Q: What is the target?

A: It is a bacterial cupin type-2 domain-containing protein. The site lies mostly on its beta strands, which present leucines and tyrosines among charged residues.

Q: The target sequence is: MRKTVTLFATTALALTLASGTASATPGSGVAGTILAQKTIGHTDYTLREITVQPGGYTGWHFHDGTLYAYVKAGTLTHNLADCSIDGIFAAGRAFTEKPDQVHIGRNLGTTPLVLEVLYVLPAGSPLSEDAPDPGCGF

The starting minibinder, 70 residues long, is: QPPFDPEGRRAEISYDEATQALIISFFRLTEDGPRLTRRQTFQISPPGAPPDENGNPKLEVIEERFDDDQ

Predicted complex (target, then binder):
């Protein structure tokens, strides 16, 4: 009997590869550009302009340092991981984000939301780190 | 320094020790070279100053416009 046991190479695959990082909630309708970037000592300073289309959102995430944000256009609805709104910021307003605090930015309006964000992070840090969806249903 | 973006925009970050402020200067590339269009000044409380009502460093932001930047 030369019954070739065709191994089902189904194994392995793959899946383990995909699960190496966060089970992130991906953003939707978000685009950004870096307008400035500078490292001084052990601190990275990055200025990013972020546009969130109507109905868009950043996904659930956090940062390894302090962010200083300015709303250039539109209105930001900002939620924490307990699903509460900790801020609604119209154009012309500024706010900060604490390190290690999971949050999401949402554009519940009908016009583009434009943010100008200064990231003040330990050198070598990513701009954001994905976080699991806490189950807020939105 | 990053290159100008597709719309000809770039910014520069500086720190003014005398005022302890972070300054962001926004530029747009024109046929005559880069032109300052906006400046944001982030006035950050010095170390040891009391935080704001949410436990964050106090933050004042002033925006100045010098051109038609929207």
């Amino acid at each position: 009997m030369r019954k070739t046991v065709t191994l089902f190479a189904t194994t392995a695959l793959a899946l383990t590869l995909a699960s190496g990082t966060a089970s992130a909630t991906p953003g939707s309708g978000v685009a950004g550009t870096i307008l400035a970037q500078k490292t001084i000592g052990h601190t990275d300073y990055t200025l990013r302009e972020i546009t969130v289309q109507p109905g868009g959102y950043t996904g659930w995430h956090f940062h390894d340092g302090t962010l200083y944000a300015y709303v250039k256009a539109g209105t930001l609805t900002h939620n924490l991981a307990d699903c509460s709104i900790d801020g609604i910021f119209a154009a012309g307003r500024a706010f900060t984000e604490k390190p290690d605090q999971v949050h999401i930015g949402r554009n519940l309006g009908t016009t583009p939301l434009v943010l100008e964000v200064l990231y003040v992070l330990p050198a070598g840090s990513p701009l954001s780190e994905d976080a699991p969806d806490p189950g807020c249903g939105f | 320094q990053p290159p100008f973006d597709p719309e000809g925009r770039r910014a520069e970050i500086s720190y003014d020790e005398a005022t302890q402020a972070l300054i962001i200067s926004f530029f747009r590339l024109t046929e005559d070279g880069p032109r300052l269009t906006r400046r944001q000044t982030f006035q950050i409380s010095p170390p040891g100053a009391p935080p704001d009502e949410n436990g964050n460093p106090k933050l004042e932001v002033i925006e100045e416009r010098f051109d038609d930047d929207q």

How are edits to this binder judged?

A: Each step is compared with the incumbent, the best design so far. All structures and effects on binding are computed, not measured.

Q: What happens with arginine 38 to aspartate and phenylalanine 42 to isoleucine?

A: Predicted affinity decreases. On the binder's third strand, Arg38 forms a salt bridge with target Glu116, and Phe42 rests against target Tyr68. The variant has no reliable pose. Aspartate may repel Glu116, but losing the ring could matter too.

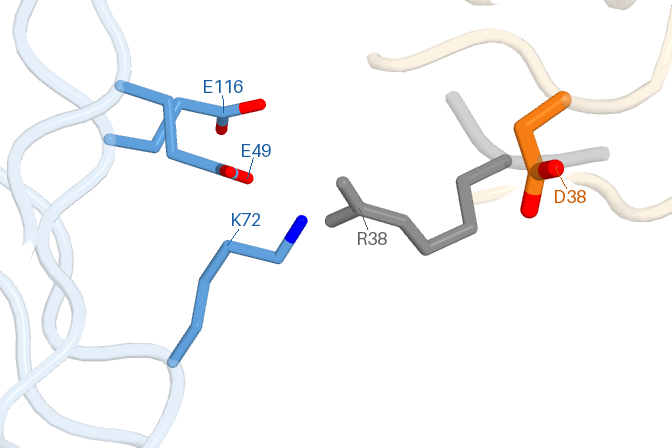
Arginine 38 to aspartate, with the old side chain gray, the new one orange, and target Glu49, Lys72 and Glu116 blue. Dashes in these pictures mark polar contacts in a single prediction; the description keeps to bonds found in a majority of the models.

Q: And alanine 11 to glycine with phenylalanine 26 to lysine?

A: This pair is predicted to bind worse. Binder Ala11, on the first strand, shares a backbone hydrogen bond with target Leu35; Phe26, on the second, meets target Leu35, Leu47 and Glu116. The new arrangement is uncertain, but glycine may loosen the strand, and lysine may suit the leucines poorly.

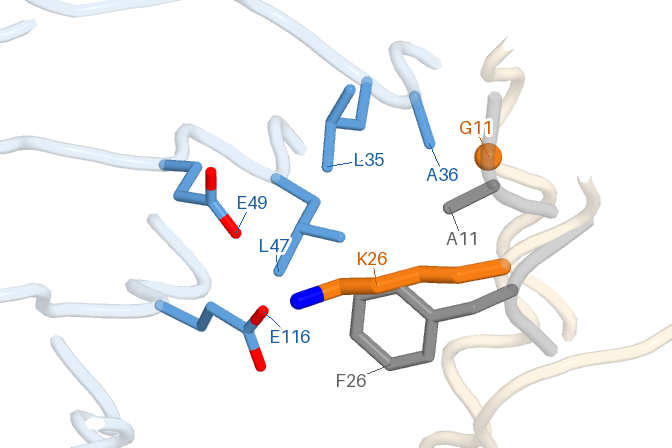
Phenylalanine 26 to lysine and alanine 11 to glycine, overlaid on the earlier pose near target Leu35, Leu47 and Glu116.

Q: What about asparagine 56 to tyrosine?

A: Predicted affinity is about unchanged, so the start remains the incumbent. This binder loop residue trades a hydrogen bond to target Thr96 for one to Gln101 while staying against Lys98, plausibly an even exchange. Binder Pro2 also picks up target Ile34.

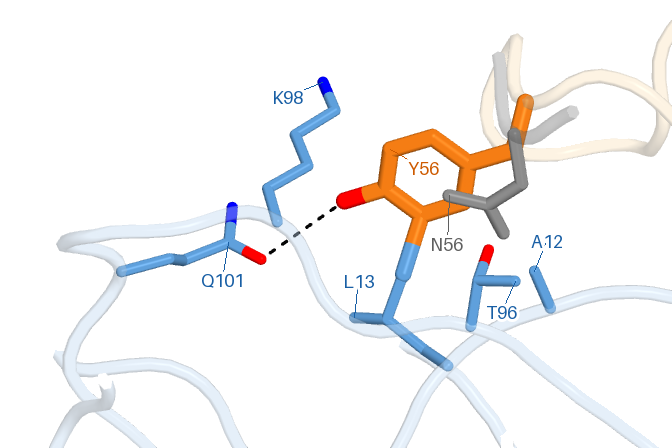
Asparagine 56 to tyrosine near target Thr96, Lys98 and Gln101, with the old binder overlaid on the new pose.

Q: Isoleucine 13 to tryptophan, with phenylalanine 26 to asparagine?

A: The modelled interface deteriorates. Binder Ile13, on the first strand, nestles among target Ala36, Tyr45 and Leu118. Tryptophan may be too bulky there, while asparagine offers the leucines beside binder position 26 little nonpolar surface. No dependable pose emerges to check either idea.

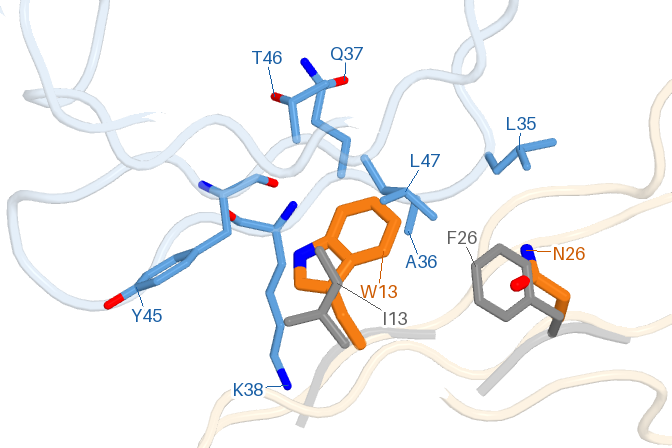
Isoleucine 13 to tryptophan and phenylalanine 26 to asparagine, overlaid on the earlier pose near target Leu35, Tyr45 and Leu47.

Q: How do arginine 38 to methionine and asparagine 56 to glutamate fare?

A: Predicted affinity decreases sharply, and the binder's placement is unclear. Methionine cannot replace the salt bridge to target Glu116, and glutamate may upset the loop's hydrogen bond to target Thr96. Either could contribute.

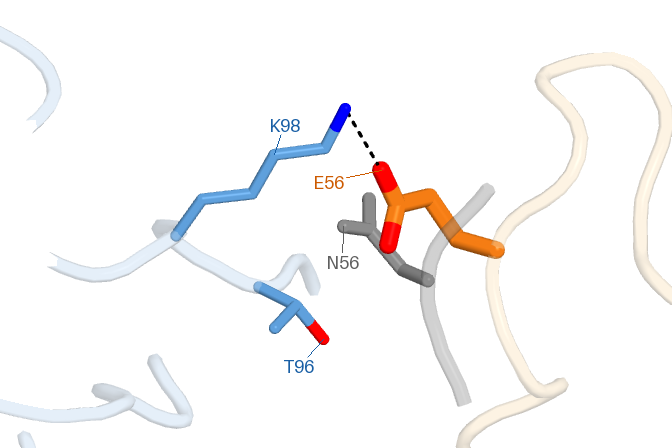
Asparagine 56 to glutamate beside target Thr96 and Lys98.

Q: What does glutamine 40 to phenylalanine do?

A: The design is predicted to bind far worse. Binder Gln40, on the third strand, lies against target Tyr70 and hydrogen-bonds to Glu116. The variant's contacts are unresolved, but a bulky ring unable to donate that bond probably fits badly beside the carboxylate.

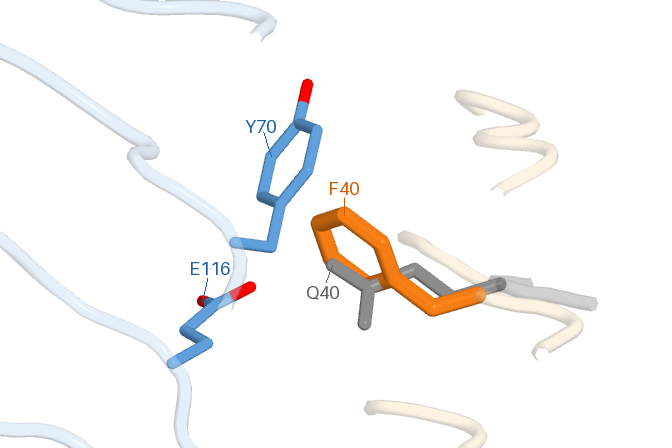
Glutamine 40 to phenylalanine, overlaid on the earlier pose beside target Tyr70 and Glu116.

Q: And proline 2 to isoleucine with isoleucine 13 to glutamine?

A: The modelled interface deteriorates greatly, leaving no trustworthy pose. In the incumbent, loop residue Pro2 and Ile13 both touch target Ala36. Glutamine may bury a polar amide in a hydrophobic patch, and removing proline may make the binder's tip floppier.

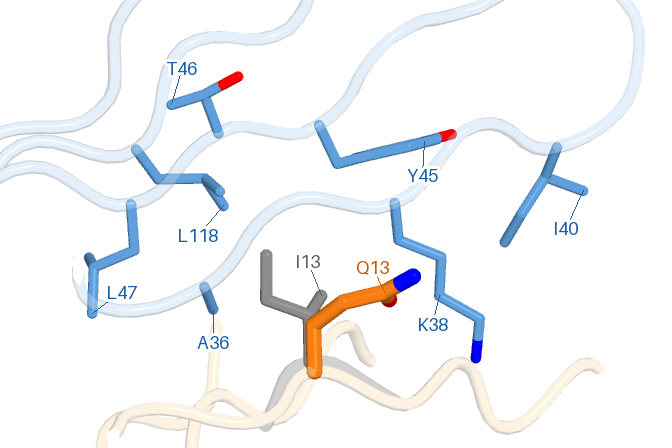
Isoleucine 13 to glutamine, overlaid on the earlier pose among target Ala36, Tyr45 and Leu118.

Q: What about arginine 38 to aspartate with aspartate 69 to asparagine?

A: Predicted affinity decreases. Binder Asp69, in the tail, has no lasting target contact, so losing Arg38's salt bridge to target Glu116 is the likelier cause. Still, neither edit is isolated, and the new geometry is uncertain.

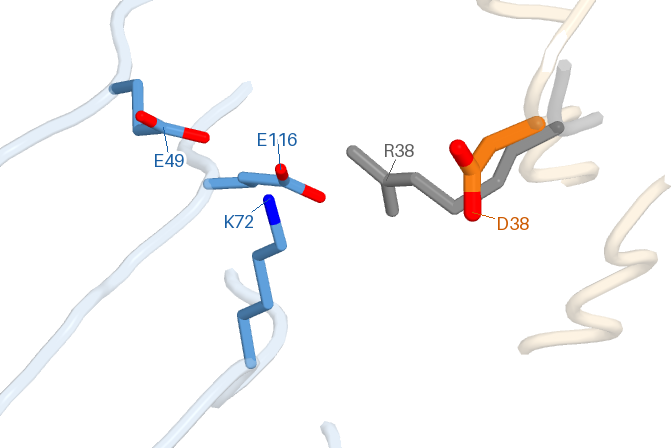
Arginine 38 to aspartate, overlaid on the earlier pose near target Glu49, Lys72 and Glu116.

Q: Alanine 11 to glycine, together with phenylalanine 42 to isoleucine?

A: This combination is predicted to bind worse and cannot be placed reliably. Glycine removes the methyl group next to target Leu35, and isoleucine removes the ring against target Tyr68. Both may weaken packing.

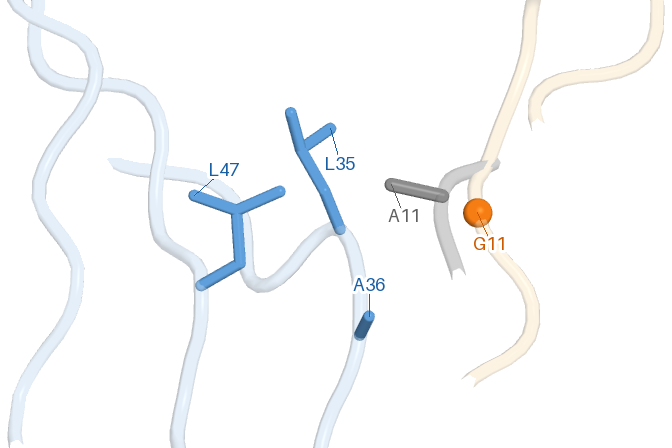
Alanine 11 to glycine beside target Leu35, Ala36 and Leu47.

Q: What follows from alanine 11 to glutamate and isoleucine 44 to phenylalanine?

A: Predicted affinity decreases steeply, and the start is still the incumbent. Glutamate may crowd the strand pairing at target Leu35, near acidic Glu49. Phenylalanine may not fit where binder Ile44, on the third strand, meets target Tyr68. Without a settled pose, both remain inferences.

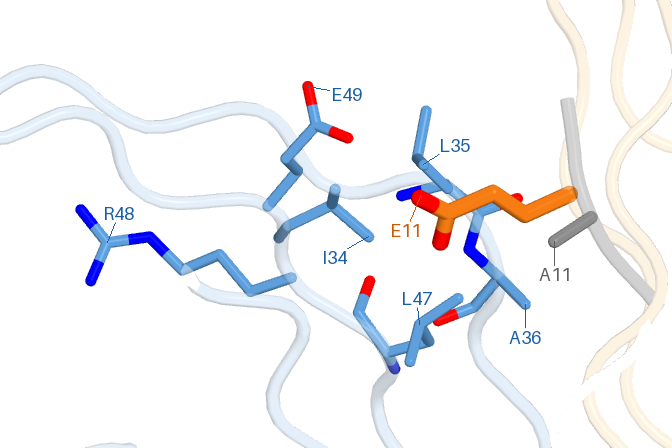
Alanine 11 to glutamate, overlaid on the earlier pose near target Leu35, Leu47 and Glu49.

Q: How about phenylalanine 26 to tyrosine and isoleucine 62 to aspartate?

A: The modelled interface improves, and both edits enter the incumbent. Binder Tyr26 keeps the ring's contacts with target Leu35, Leu47 and Glu116 and adds a hydrogen bond to Glu116, a plausible source of the gain. Binder position 62, on the fourth strand, makes no stable target contact either way, though an indirect effect is possible. Binder Asn54 also gains contact with target Asp86.

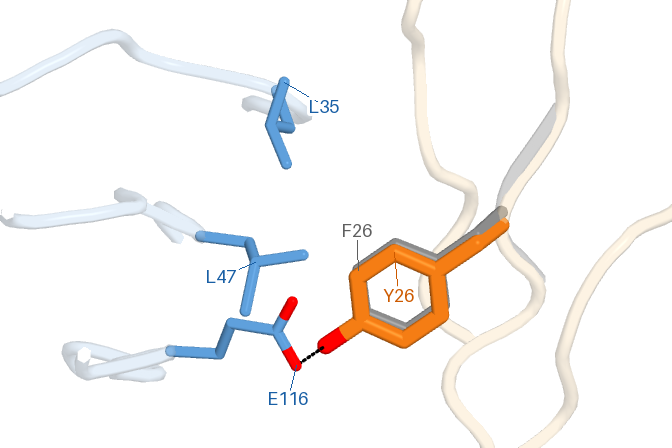
Phenylalanine 26 to tyrosine beside target Leu35, Leu47 and Glu116.

Q: And tyrosine 26 to histidine with asparagine 54 to lysine?

A: Predicted affinity increases, so both carry forward. The local contacts do not explain it: His26 loses the hydrogen bond and only grazes the same target residues, while loop residue Lys54 merely brushes target Asp86 and Lys98.

The binder may settle differently, since its Leu22, Phe42 and Pro57 gain contacts with target Tyr45, Leu118 and Thr96, respectively. Meanwhile, its Ile24 leaves target Leu47, and its Glu63 loses a hydrogen bond to target Tyr70.

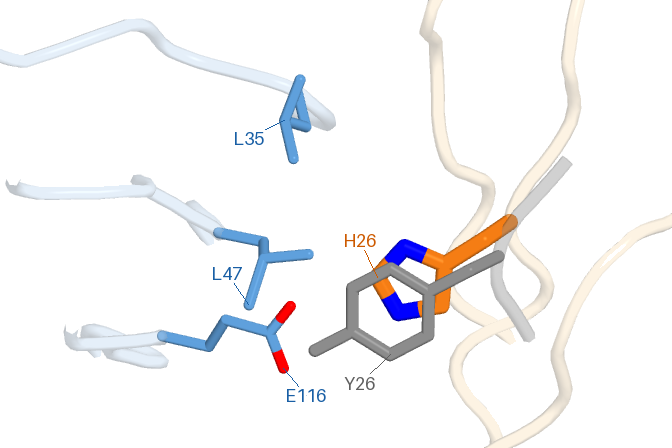
Tyrosine 26 to histidine beside target Leu35, Leu47 and Glu116.

Q: What about arginine 10 to alanine and glutamate 63 to glutamine?

A: The variant is predicted to bind much worse. Binder position 10, on the first strand, only skims target Leu35 before and after. On the fourth, Gln63 gains a hydrogen bond to target Tyr70 and removes a like charge near Glu116, which looks helpful. However, binder Pro2 loses target Ile34, Leu35 and Ala36, so the cost may be indirect.

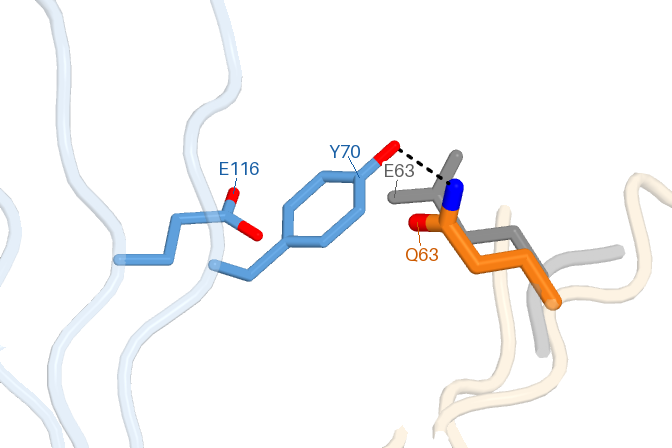
Glutamate 63 to glutamine beside target Tyr70 and Glu116.

Q: What does asparagine 56 to glutamate do alone?

A: The modelled interface deteriorates. The incumbent's Asn56 only lightly touches target Thr96 and Lys98, whereas Glu56 forms a salt bridge with Lys98, and binder Glu63 regains its bond to target Tyr70. Yet binder Phe42 loses target Leu118, and binder Pro57 loses its backbone hydrogen bond to Thr96. Those losses may outweigh the gains.

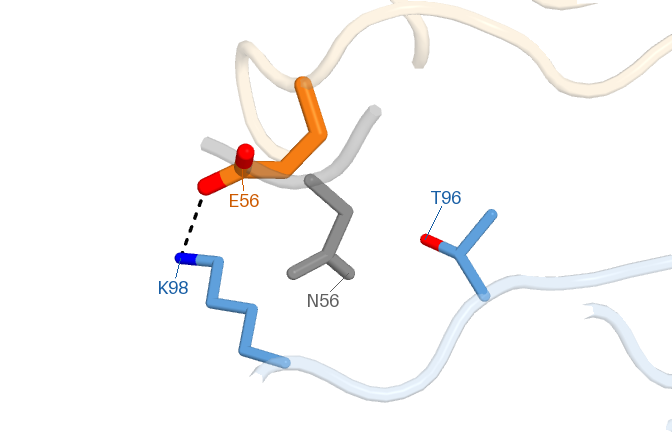
Asparagine 56 to glutamate near target Thr96 and Lys98.

Q: And leucine 22 to phenylalanine?

A: This design is predicted to bind better and becomes the incumbent. Binder Leu22, on the second strand, contacts target Tyr45 and Leu118; Phe22 keeps both and reaches Tyr68. The larger ring probably fills this aromatic, hydrophobic patch more fully. Binder Ile24 also regains target Leu47, and binder Lys54 and Asn56 gain hydrogen bonds to target Lys98 and Thr96, respectively, though binder Pro57 loses its own.

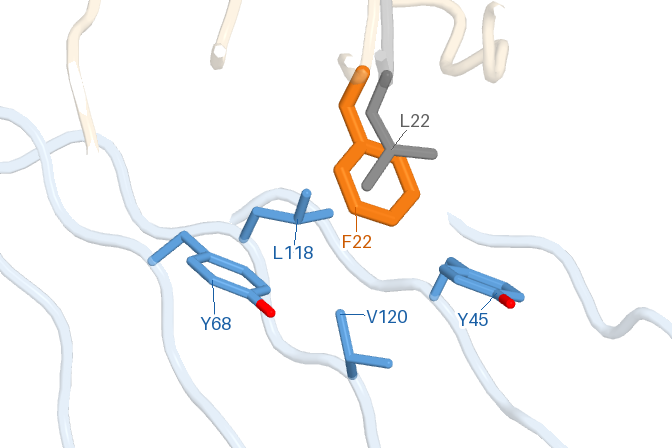
Leucine 22 to phenylalanine among target Tyr45, Tyr68, Leu118 and Val120.

Q: Arginine 9 to asparagine, with alanine 11 to tyrosine?

A: Predicted affinity decreases greatly. Binder Arg9, on the first strand, forms a salt bridge with target Glu49 that asparagine cannot make. Tyrosine may also obstruct the backbone pairing with target Leu35, although the variant's position is too uncertain to tell.

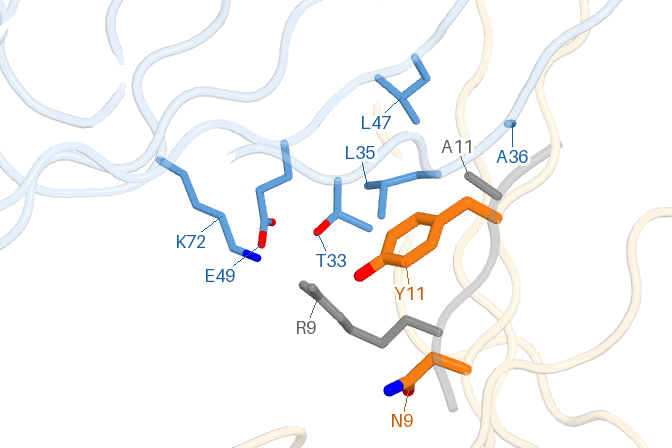
Alanine 11 to tyrosine and arginine 9 to asparagine near target Leu35, Glu49 and Lys72.

Q: How do alanine 11 to phenylalanine and phenylalanine 22 to valine fare?

A: The modelled interface deteriorates severely, with no clear docking arrangement. A ring may crowd the spot where binder Ala11 meets target Leu35, while valine is probably too short to span target Tyr45, Tyr68 and Leu118.

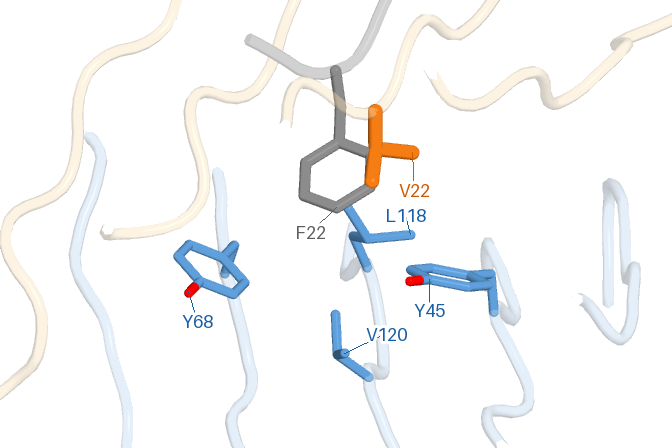
Phenylalanine 22 to valine among target Tyr45, Tyr68, Leu118 and Val120.

Q: What about histidine 26 to arginine and glycine 55 to tyrosine?

A: The pair is predicted to bind far worse. Binder His26 scarcely meets target Leu35, Leu47 and Glu116, binder Gly55 has no persistent contact, and no reliable new pose appears, so contacts explain little. Arginine may be too long, or the loop may need glycine's flexibility.

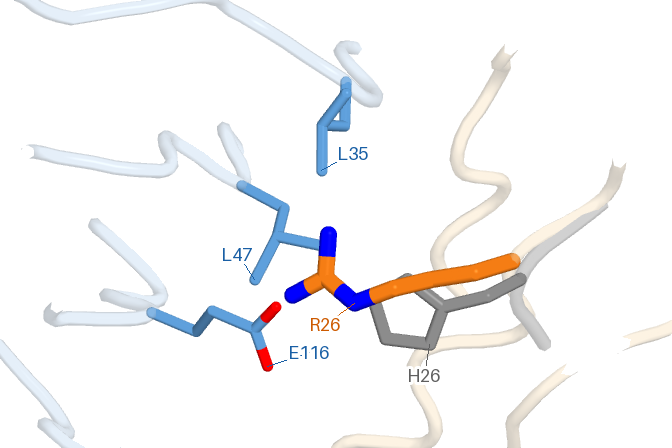
Histidine 26 to arginine, overlaid on the earlier pose near target Leu35, Leu47 and Glu116.

Q: Which design is best overall?

A: The incumbent carrying Phe22, His26, Lys54 and Asp62, which is predicted to bind far better than the start, with a confidently modelled interface.

Its sequence is: QPPFDPEGRRAEISYDEATQAFIISHFRLTEDGPRLTRRQTFQISPPGAPPDEKGNPKLEVDEERFDDDQ

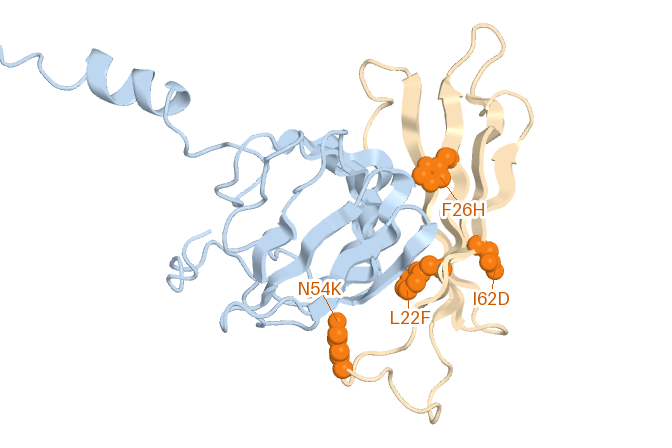
The final complex, with the target pale blue, the binder pale orange and side chains that differ from the start as orange spheres.

Q: What does this target want from a binder?

A: The predictions favor a strand paired with target Leu35, with alanine at binder position 11, and hydrophobic cover over target Tyr45, Leu47, Tyr68 and Leu118. Binder Ile13, Phe22, Ile24, Phe42 and Ile44 provide that cover, and Leu59 and Val61 extend it. Only Phe22's benefit is isolated by a single edit.

They also favor matched polar partners: binder Arg9 for target Glu49, binder Arg38 and Gln40 for target Glu116, and a neutral hydrogen-bonding residue at binder position 56. At binder position 26, the better designs all keep a ring.

They argue against phenylalanine at 40 and glutamate at 56 and, less certainly because those edits come in pairs, against replacing Ala11, Ile13 or either salt-bridging arginine. A new hydrogen bond or salt bridge may not raise predicted affinity if packing is lost elsewhere.